# Shaping a minibinder against the chi subunit of DNA polymerase III

Our target was the chi subunit of bacterial DNA polymerase III, with this sequence: MYRDTCKSIHSFFRVKAGKQQITLYPHCLMNIYFAETTVAEQRGLLCRWTERFYMEKKRVQIFVDSMAAAQLIDQVLWTYSQSSFIPHVIFSAGTGGKPPGEPVLITPGEFKLAGFETVICDSPADLLFMSKFETAVHFILRDDTERMQQSRVMWQRARDSGFNPVHVQYEKN

Our starting point was a helical minibinder of 79 residues: MSAAEYLALQARVLHAMSRDASVSGRAFLRQFRFVDRGLRRLRRSQRRAGDPEAARRSLRIRRQVKEVRERRRARFGPA

Predicted starting complex, target first:
């Protein structure tokens, strides 16, 4: 019953039936981009997605699964393009202070900050966590069989849960 | 290293200074003015050379550098 694509908010008030109506569920307005890449290219593509959202004036969380990943992403964001400037910092939930004002925050762990409606996931994140954002990005690693299978499962779960998964095909850099 | 690459690097230094409580407000503002004026001159040069894409990038970085100053003010108060 909850498997079909949502198209507009007014569809929420209609019977979900056939081709005419799509019931809008609480999280159907969010998009999850499933972007194809390779193990070697993933971090570069992450930087390009970050820049795209930043130039659209979005505040961006970058989810990482460890402090080591956070430190690597912090470095890569400064160096992926020598003429770019995207202010960013690492922010851990355990610091207890106010979130920094920078437009891009690298956040270890699955928590959502107020005012951030975009998340880019350096590693697979829980679908419920991603669904708290207006937009999420998940990377499909086409050269990693285990990750490919995990992405297929996540895609099906997103569709079954009424989210809007969007496939972004591989583009060679 | 090109002028654009050099000034982007100096903007990254400014960003780090904006978060460092041990950096005086005077030292921060000195670096801010250096970067902002450098980007202004670079943008003029890029427009004169007929490179509007580069000039837009330089203008964008100038705006971002001003936001860095505002974030320092919010973080530590007026210098």
């Amino acid at each position: 019953m909850y498997r079909d694509t949502c198209k507009s908010i007014h569809s929420f008030f209609r019977v979900k039936a056939g081709k005419q109506q799509i019931t809008l569920y609480p999280h159907c307005l969010m998009n999850i981009y499933f972007a194809e890449t390779t193990v070697a290219e993933q971090r570069g593509l992450l930087c390009r997605w970050t820049e795209r959202f930043y130039m659209e004036k979005k505040r961006v969380q970058i989810f990482v699964d460890s402090m080591a990943a956070a430190q690597l992403i912090d470095q890569v964001l400064w160096t992926y393009s020598q003429s770019s400037f995207i202010p960013h910092v690492i922010f851990s939930a355990g610091t207890g202070g106010k979130p920094p004002g920078e437009p891009v925050l690298i956040t270890p762990g699955e928590f959502k900050l107020a005012g951030f409606e975009t998340v880019i996931c350096d590693s697979p994140a829980d679908l419920l966590f991603m669904s708290k954002f207006e937009t999420a990005v998940h990377f499909i690693l086409r050269d990693d069989t285990e990750r490919m299978q995990q992405s297929r499962v996540m895609w099906q779960r997103a569709r079954d849960s009424g989210f809007n998964p969007v496939h972004v095909q591989y583009e060679k850099n | 290293m090109s002028a654009a690459e050099y000034l982007a690097l100096q903007a990254r230094v400014l960003h780090a200074m904006s978060r460092d409580a041990s950096v005086s407000g005077r030292a921060f503002l000195r670096q801010f003015r250096f970067v902002d004026r450098g980007l202004r001159r670079l943008r003029r040069s890029q427009r004169r050379a007929g490179d509007p894409e580069a000039a837009r990038r330089s203008l964008r970085i100038r705006r971002q550098v001003k936001e860095v100053r505002e974030r320092r003010r919010a973080r530590f108060g007026p210098a």

Let's get our bearings at the site. On the target, a loop ran from Ser81 through Phe85 to Pro87, flanked by Trp78 in a helix and by His88 and Val89 in a strand. Tyr54 and Met55 lay nearby on another helix, and a second loop, from Pro100 to Pro103, carried the acidic Glu102. The binder met this surface with its first and third helices.

The structures and outcomes you will see were all computed, so experiments might tell a different story. A script chose the substitutions, always in the binder, and each design was built on the running best and compared with it.

## 1. Valine in place of Ala8

When introduced into the starting binder, valine in place of Ala8 improved predicted binding. On the first helix, alanine had rested against the target's Ser83, and valine did the same. Its extra methyl groups may have covered that part of the loop more fully, enough to outweigh the loss of a hydrogen bond from the binder's Arg12 to the backbone of the target's Gln82. This design became the running best.

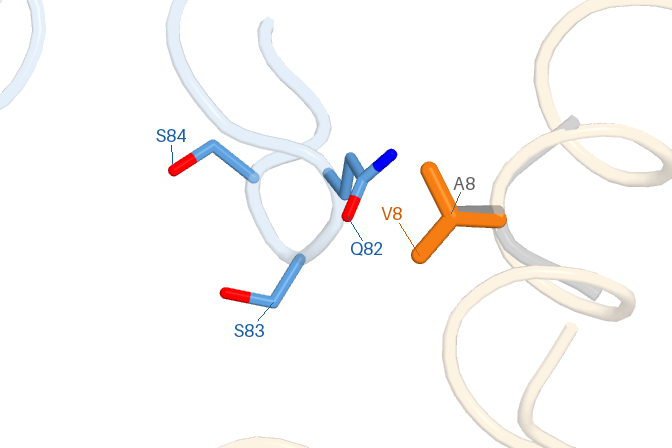
Valine in place of Ala8 beside Gln82, Ser83 and Ser84, with the old side chain in gray, the new one in orange and target residues in blue. The close-ups each come from a single predicted structure, whose polar contacts are dashed; the description keeps to bonds found in a majority of the models.

## 2. Arginine in place of Glu5

With arginine in place of Glu5, the binder was expected to bind less tightly. Both side chains lay against the target's Gln82, and the binder's Gln64 even gained a hydrogen bond to the backbone of the target's Phe85. The contacts therefore did not explain the decline. Perhaps another positive charge was unwelcome in a binder already rich in arginine. Glu5 stayed.

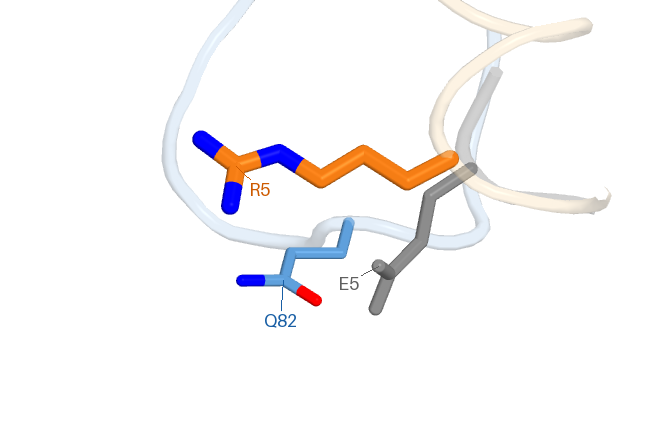
Arginine in place of Glu5, next to the target's Gln82.

## 3. Serine in place of Arg12

For predicted binding, serine in place of Arg12 was detrimental. Consider what this first-helix arginine had been doing: it lay against the target's Trp78 and Phe85 while hydrogen bonding to the backbone of Trp78 and Ser81. Serine kept only a contact with Trp78, and was presumably too short for the rest. A new hydrogen bond from the binder's His15 to the target's Glu102 did not compensate, so Arg12 remained.

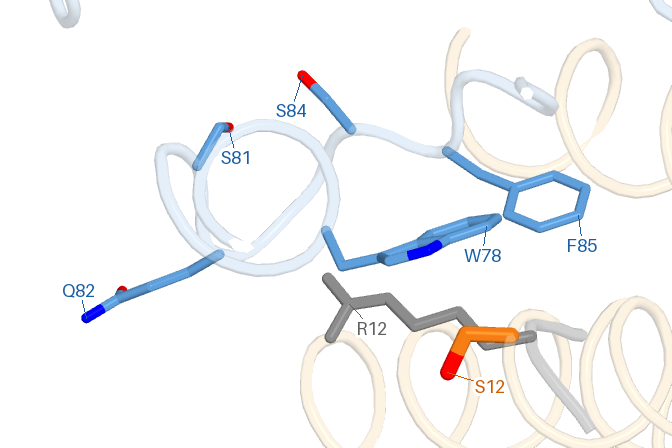
Serine in place of Arg12, with the target's Trp78, Ser81, Gln82, Ser84 and Phe85.

## 4. Tryptophan in place of Ala11, alanine in place of Arg57

Adding tryptophan in place of Ala11 and alanine in place of Arg57 was predicted to make binding much weaker. Ala11 had sat against the target's Phe85, while Arg57, on the third helix, had only grazed the target's Ser83. The variant could not be placed reliably on the target. A bulky indole where a methyl group had fitted was the natural suspect, but we could not separate the two substitutions. Neither was kept.

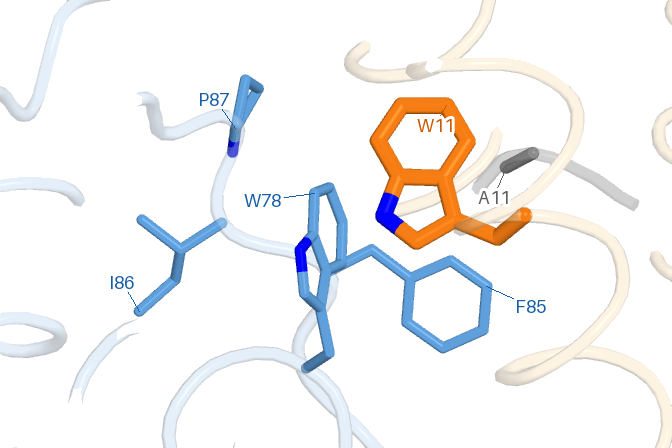
Tryptophan in place of Ala11, near the target's Trp78, Phe85, Ile86 and Pro87.

## 5. Threonine in place of Ala11

Once threonine was introduced in place of Ala11, the design became a much weaker binder in the model. Threonine still touched the target's Phe85, but the binder's Ile61 lost its contact with that ring, and His15 traded packing against the target's Glu102 for a hydrogen bond to it. Even this modest, branched side chain seemed to disturb the fit around Phe85. That suggested a tight space, consistent with the tryptophan design, and Ala11 stayed.

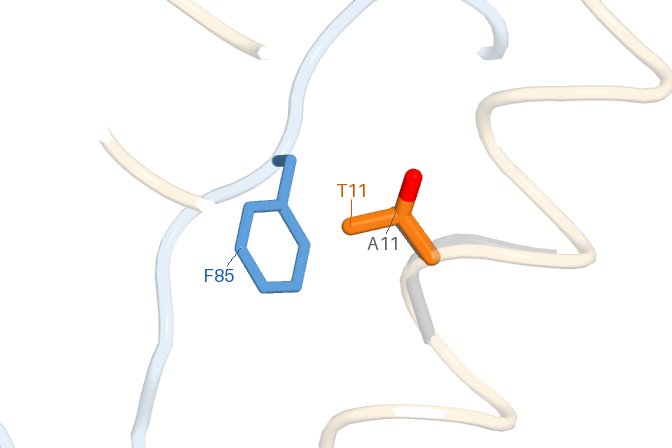
Threonine in place of Ala11, beside the target's Phe85.

## 6. Lysine in place of Arg19

With lysine in place of Arg19, the binder's predicted grip was looser than before. Arginine, farther along the first helix, had leaned on the target's Val89 and formed a salt bridge with its Glu102. Lysine kept the Val89 contact but lost the bridge, and His15 again switched from packing to hydrogen bonding at Glu102. Positive charge alone was apparently insufficient, perhaps because the bridge needed arginine's reach and broad guanidinium group. Arg19 was retained.

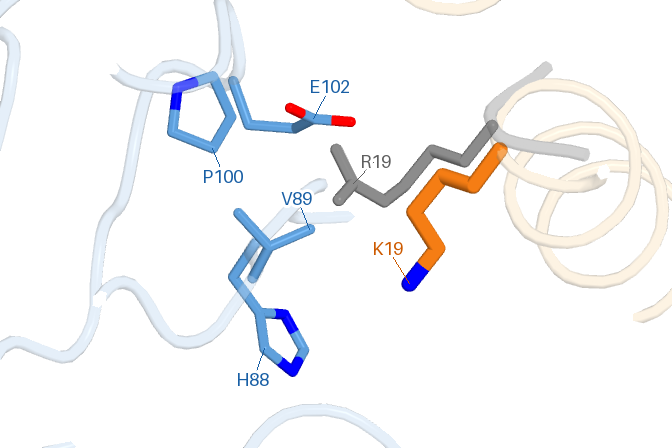
Lysine in place of Arg19, with the target's His88, Val89, Pro100 and Glu102.

## 7. Alanine in place of Arg60

When introduced into the running best, alanine in place of Arg60 had essentially no effect on predicted binding. This third-helix arginine had touched the target's Met55, whereas alanine made no lasting contact. So a residue could sit in the interface and apparently contribute little. The running best was unchanged.

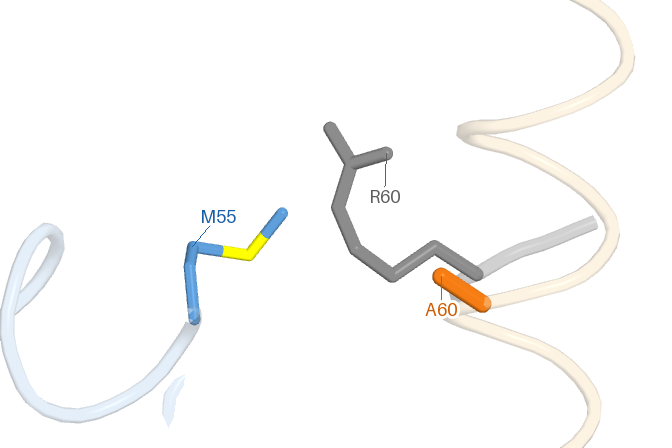
Alanine in place of Arg60, near the target's Met55.

## 8. Tryptophan in place of Gln64, phenylalanine in place of Val68

With tryptophan in place of Gln64 and phenylalanine in place of Val68, the binder was expected to bind less tightly. These positions lay one turn apart on the third helix. Glutamine had touched the target's Tyr54 and Phe85, but tryptophan lay against Pro87, Gly101, Glu102 and Pro103 instead. Phenylalanine kept valine's contact with Phe85 and also reached Pro87.

Now look at the binder's other residues. Val8 moved from the target's Ser83 to Phe85, and His15 lost its packing on Phe85 and Pro87. New hydrogen bonds, from His15 to the target's Glu102 and from Arg60 to the backbone of its Tyr54, did not rescue the design. Together, the rings seemed to have displaced useful contacts, and both were dropped.

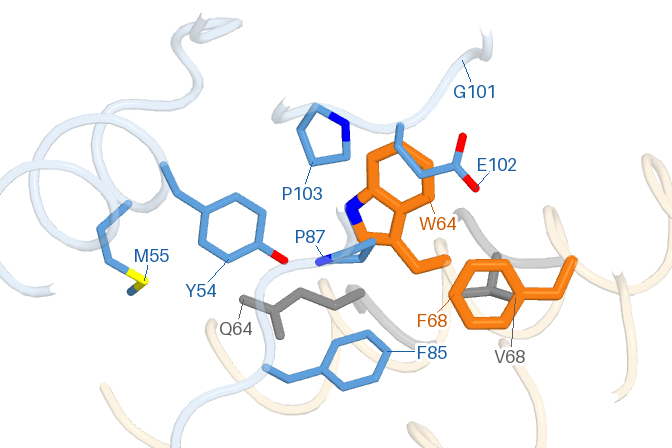
Tryptophan in place of Gln64 and phenylalanine in place of Val68, with the target's Tyr54, Met55, Phe85, Pro87 and Gly101 to Pro103.

## 9. Aspartate in place of Glu67, tyrosine in place of Val68

For predicted binding, aspartate in place of Glu67 with tyrosine in place of Val68 was strongly detrimental. Glu67 had made no persistent target contact, while Val68 had rested on the target's Phe85. The pair left no trustworthy bound arrangement to inspect. Tyrosine may have crowded that ring, though aspartate, which suits helices less well than glutamate, could also have contributed. We kept neither.

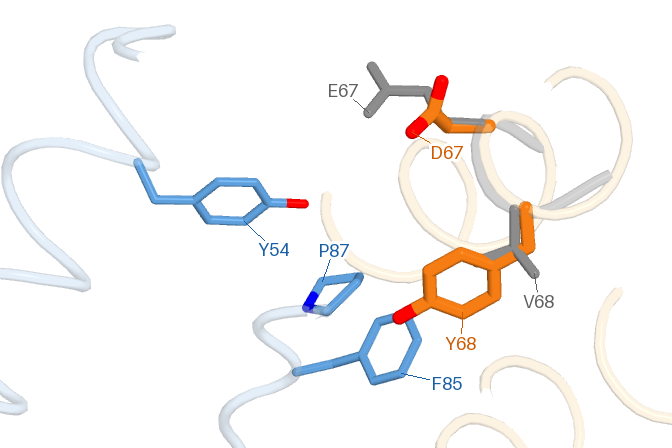
Aspartate in place of Glu67 and tyrosine in place of Val68, overlaid on the earlier design's pose beside the target's Tyr54, Phe85 and Pro87.

## 10. Alanine in place of Val8, valine in place of Arg12

Adding alanine in place of Val8 and valine in place of Arg12 was predicted to make binding far weaker. Alanine gave up the packing on the target's Ser83 and only brushed Gln82 and Ser84. Valine at position 12 still touched the target's Trp78 and Phe85, but its side chain could not make arginine's hydrogen bonds. The binder's His15 gained one to the target's Glu102. Both substitutions plausibly hurt, since one undid our earlier gain and the other removed a polar anchor. The pair was discarded.

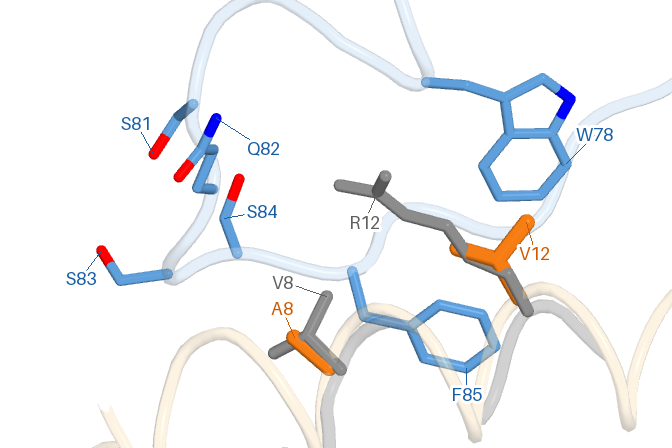
Alanine in place of Val8 and valine in place of Arg12, with the target's Trp78 and Ser81 to Phe85.

## 11. Asparagine in place of His15, phenylalanine in place of Arg71

Once asparagine replaced His15 and phenylalanine replaced Arg71, the design became a far weaker binder by prediction. His15 had nestled among the target's Trp78, Phe85, Pro87 and Glu102, and hydrogen bonded to the backbone of His88. Arg71, on the third helix, had lain against the target's Gly101 and Glu102. No convincing complex emerged afterward. Losing a well-enclosed ring or losing a positive charge beside Glu102 could each have been responsible. Both original residues stayed.

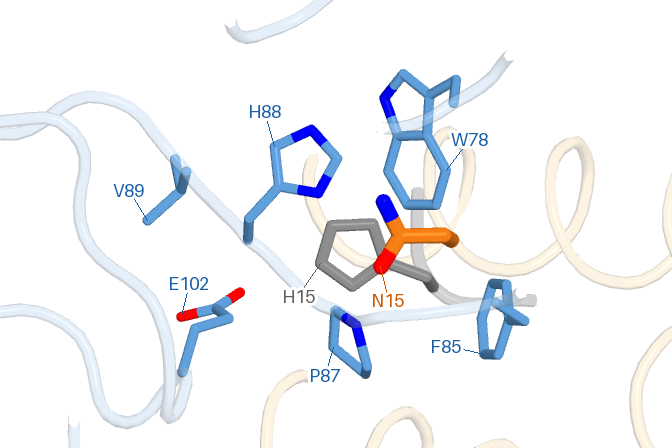
Asparagine in place of His15, among the target's Trp78, Phe85, Pro87, His88, Val89 and Glu102.

## 12. Leucine in place of Arg12

With leucine in place of Arg12, the modelled grip was much looser than before. The binder no longer settled into a dependable position. Leucine might seem a good partner for the target's Trp78 and Phe85, but like valine it offered nothing to the backbone groups that arginine had engaged. Taken with serine, this suggested that the position needed both length and hydrogen-bond donors. Arg12 stayed.

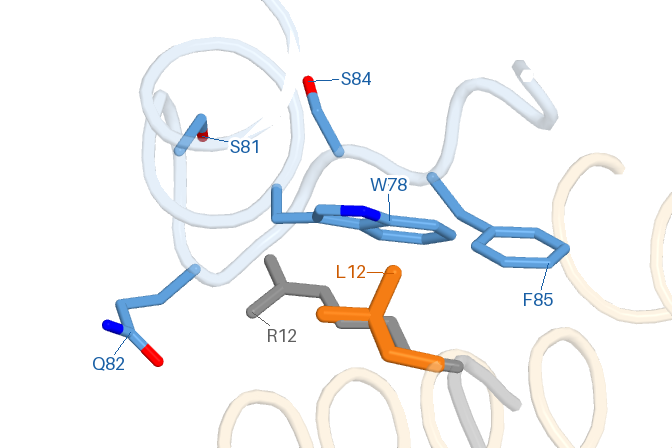
Leucine in place of Arg12, with the target's Trp78, Ser81, Gln82, Ser84 and Phe85.

## 13. Tryptophan in place of Arg19

When introduced into the running best, tryptophan in place of Arg19 severely impaired predicted binding. The model found no reliable placement for this variant. Like lysine, tryptophan could not stand in for arginine's salt bridge to the target's Glu102, and its rigid bulk may also have fitted poorly beside Val89. It was not carried forward.

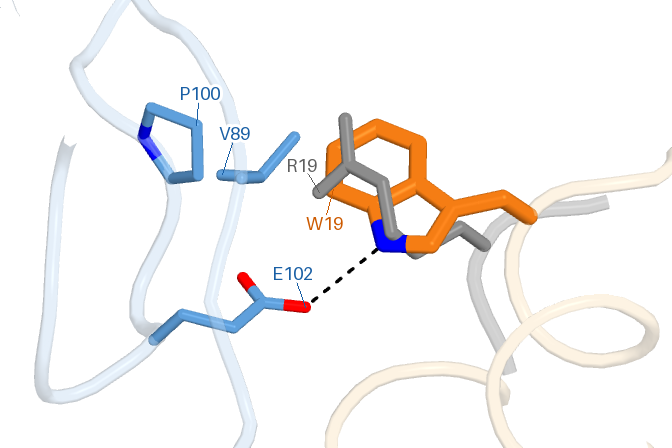
Tryptophan in place of Arg19, near the target's Val89, Pro100 and Glu102.

## 14. Threonine in place of Glu5

With threonine in place of Glu5, the binder was expected to bind about as tightly. Threonine touched the target's Gln82 just as glutamate had, so neither the negative charge nor the extra length seemed necessary here. Glu5 remained in the running best.

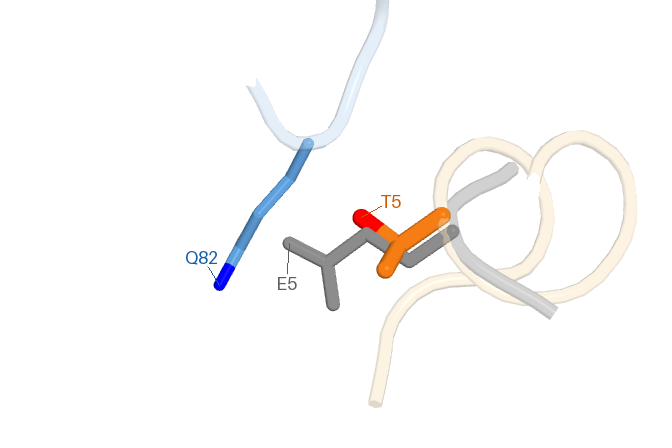
Threonine in place of Glu5, beside the target's Gln82.

## 15. Glutamine in place of Glu5

For predicted binding, glutamine in place of Glu5 was roughly neutral. It kept the contact with the target's Gln82 and added a hydrogen bond to it. Why no gain? An exposed hydrogen bond often just replaces one with water, and that may have happened here. Again, Glu5 stayed.

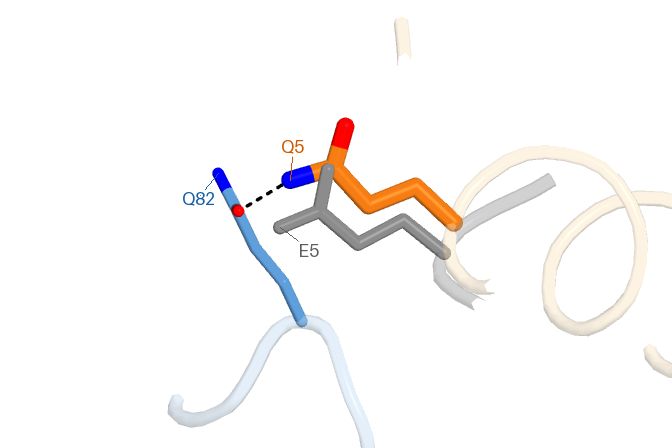
Glutamine in place of Glu5, beside the target's Gln82.

## 16. Alanine in place of Gln64, aspartate in place of Arg73

Adding alanine in place of Gln64 and aspartate in place of Arg73 was predicted to make binding much tighter. Glutamine had touched the target's Tyr54 and Phe85, while alanine touched only Phe85. Position 73, also on the third helix, had no sustained target contact before or after.

A small side chain at 64 may have let the helix sit more comfortably against Phe85, in keeping with the poorer design that had tryptophan there. Aspartate may instead, or also, have helped by offsetting the binder's positive charge. We could not divide the credit, and both entered the running best.

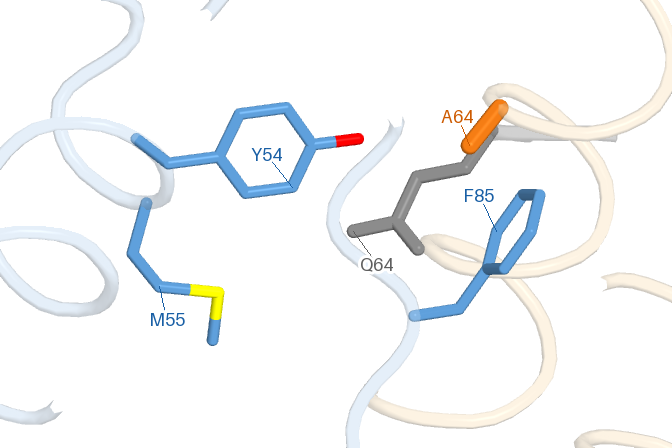
Alanine in place of Gln64, with the target's Tyr54, Met55 and Phe85.

## 17. Alanine in place of Val65

Once alanine was introduced in place of Val65, the design became a much weaker binder in the prediction. Valine had only skimmed the target's Phe85, yet without it the binder had no well-defined position on the target. So faint a contact hardly explained that. Valine may have supported the binder's own helix packing, holding its neighbors against Phe85. Val65 was kept.

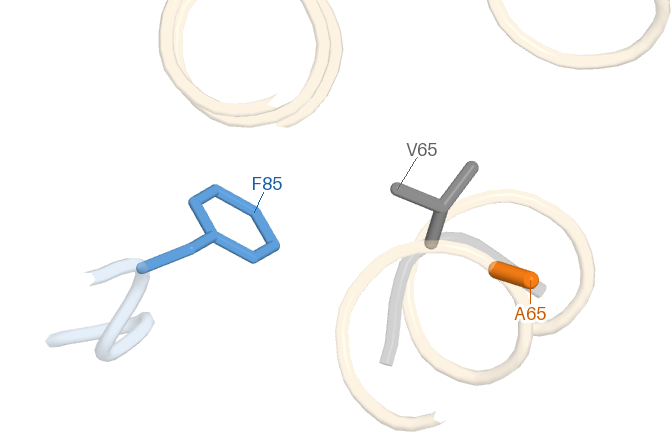
Alanine in place of Val65, overlaid on the earlier design's pose near the target's Phe85.

## 18. Leucine in place of Pro52

With leucine in place of Pro52, the predicted grip was tighter than before. Neither residue made steady contact with the target, so the interface offered no explanation. Leucine generally favors helices and may have steadied the third helix, though that was only a guess. This design became the running best.

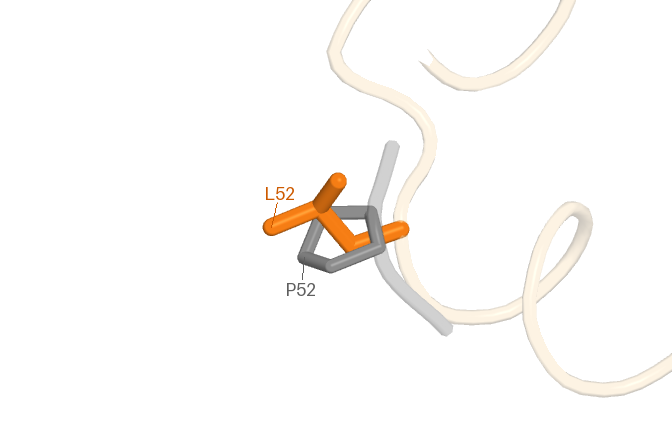
Leucine in place of Pro52, with no target residue close enough to be drawn.

## What this target wants from a binder

That last design was the best overall. It carried Val8, Leu52, Ala64 and Asp73, had a confidently modelled interface, and was predicted to bind far better than the start.

Its sequence was: MSAAEYLVLQARVLHAMSRDASVSGRAFLRQFRFVDRGLRRLRRSQRRAGDLEAARRSLRIRRAVKEVRERRDARFGPA

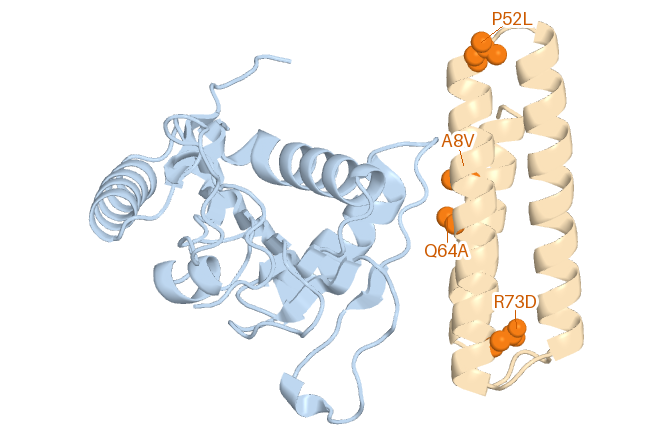
The whole final complex, with the target in pale blue, the binder in pale orange and the side chains that differ from the start as orange spheres.

So what should you take home? The predictions favored a close fit around the target's Phe85, built from the binder's Ala11, Ile61, Ala64 and Val68, with Val65 close by and Val8 on the target's Ser83. Even threonine at 11 fared badly, as did trimming Val65 and every design with an aromatic ring at 11, 64 or 68, although those rings always came with another substitution.

Around that patch, the predictions favored Arg12 for reaching the target's backbone near Trp78 and Ser81, and Arg19 for bridging to its Glu102. Shorter or hydrophobic replacements at 12, and lysine or tryptophan at 19, were the ones to avoid. The best design also kept His15 among the target's rings, with Arg71 and Arg75 paired with Glu102, though none of these was tested alone.

There was more freedom at the edges, where position 60 accepted alanine and position 5 accepted threonine or glutamine, but not arginine. Away from the target, the predictions favored leucine at 52 and, together with Ala64, aspartate at 73, a reminder to attend to the binder's own helices as well as its contacts.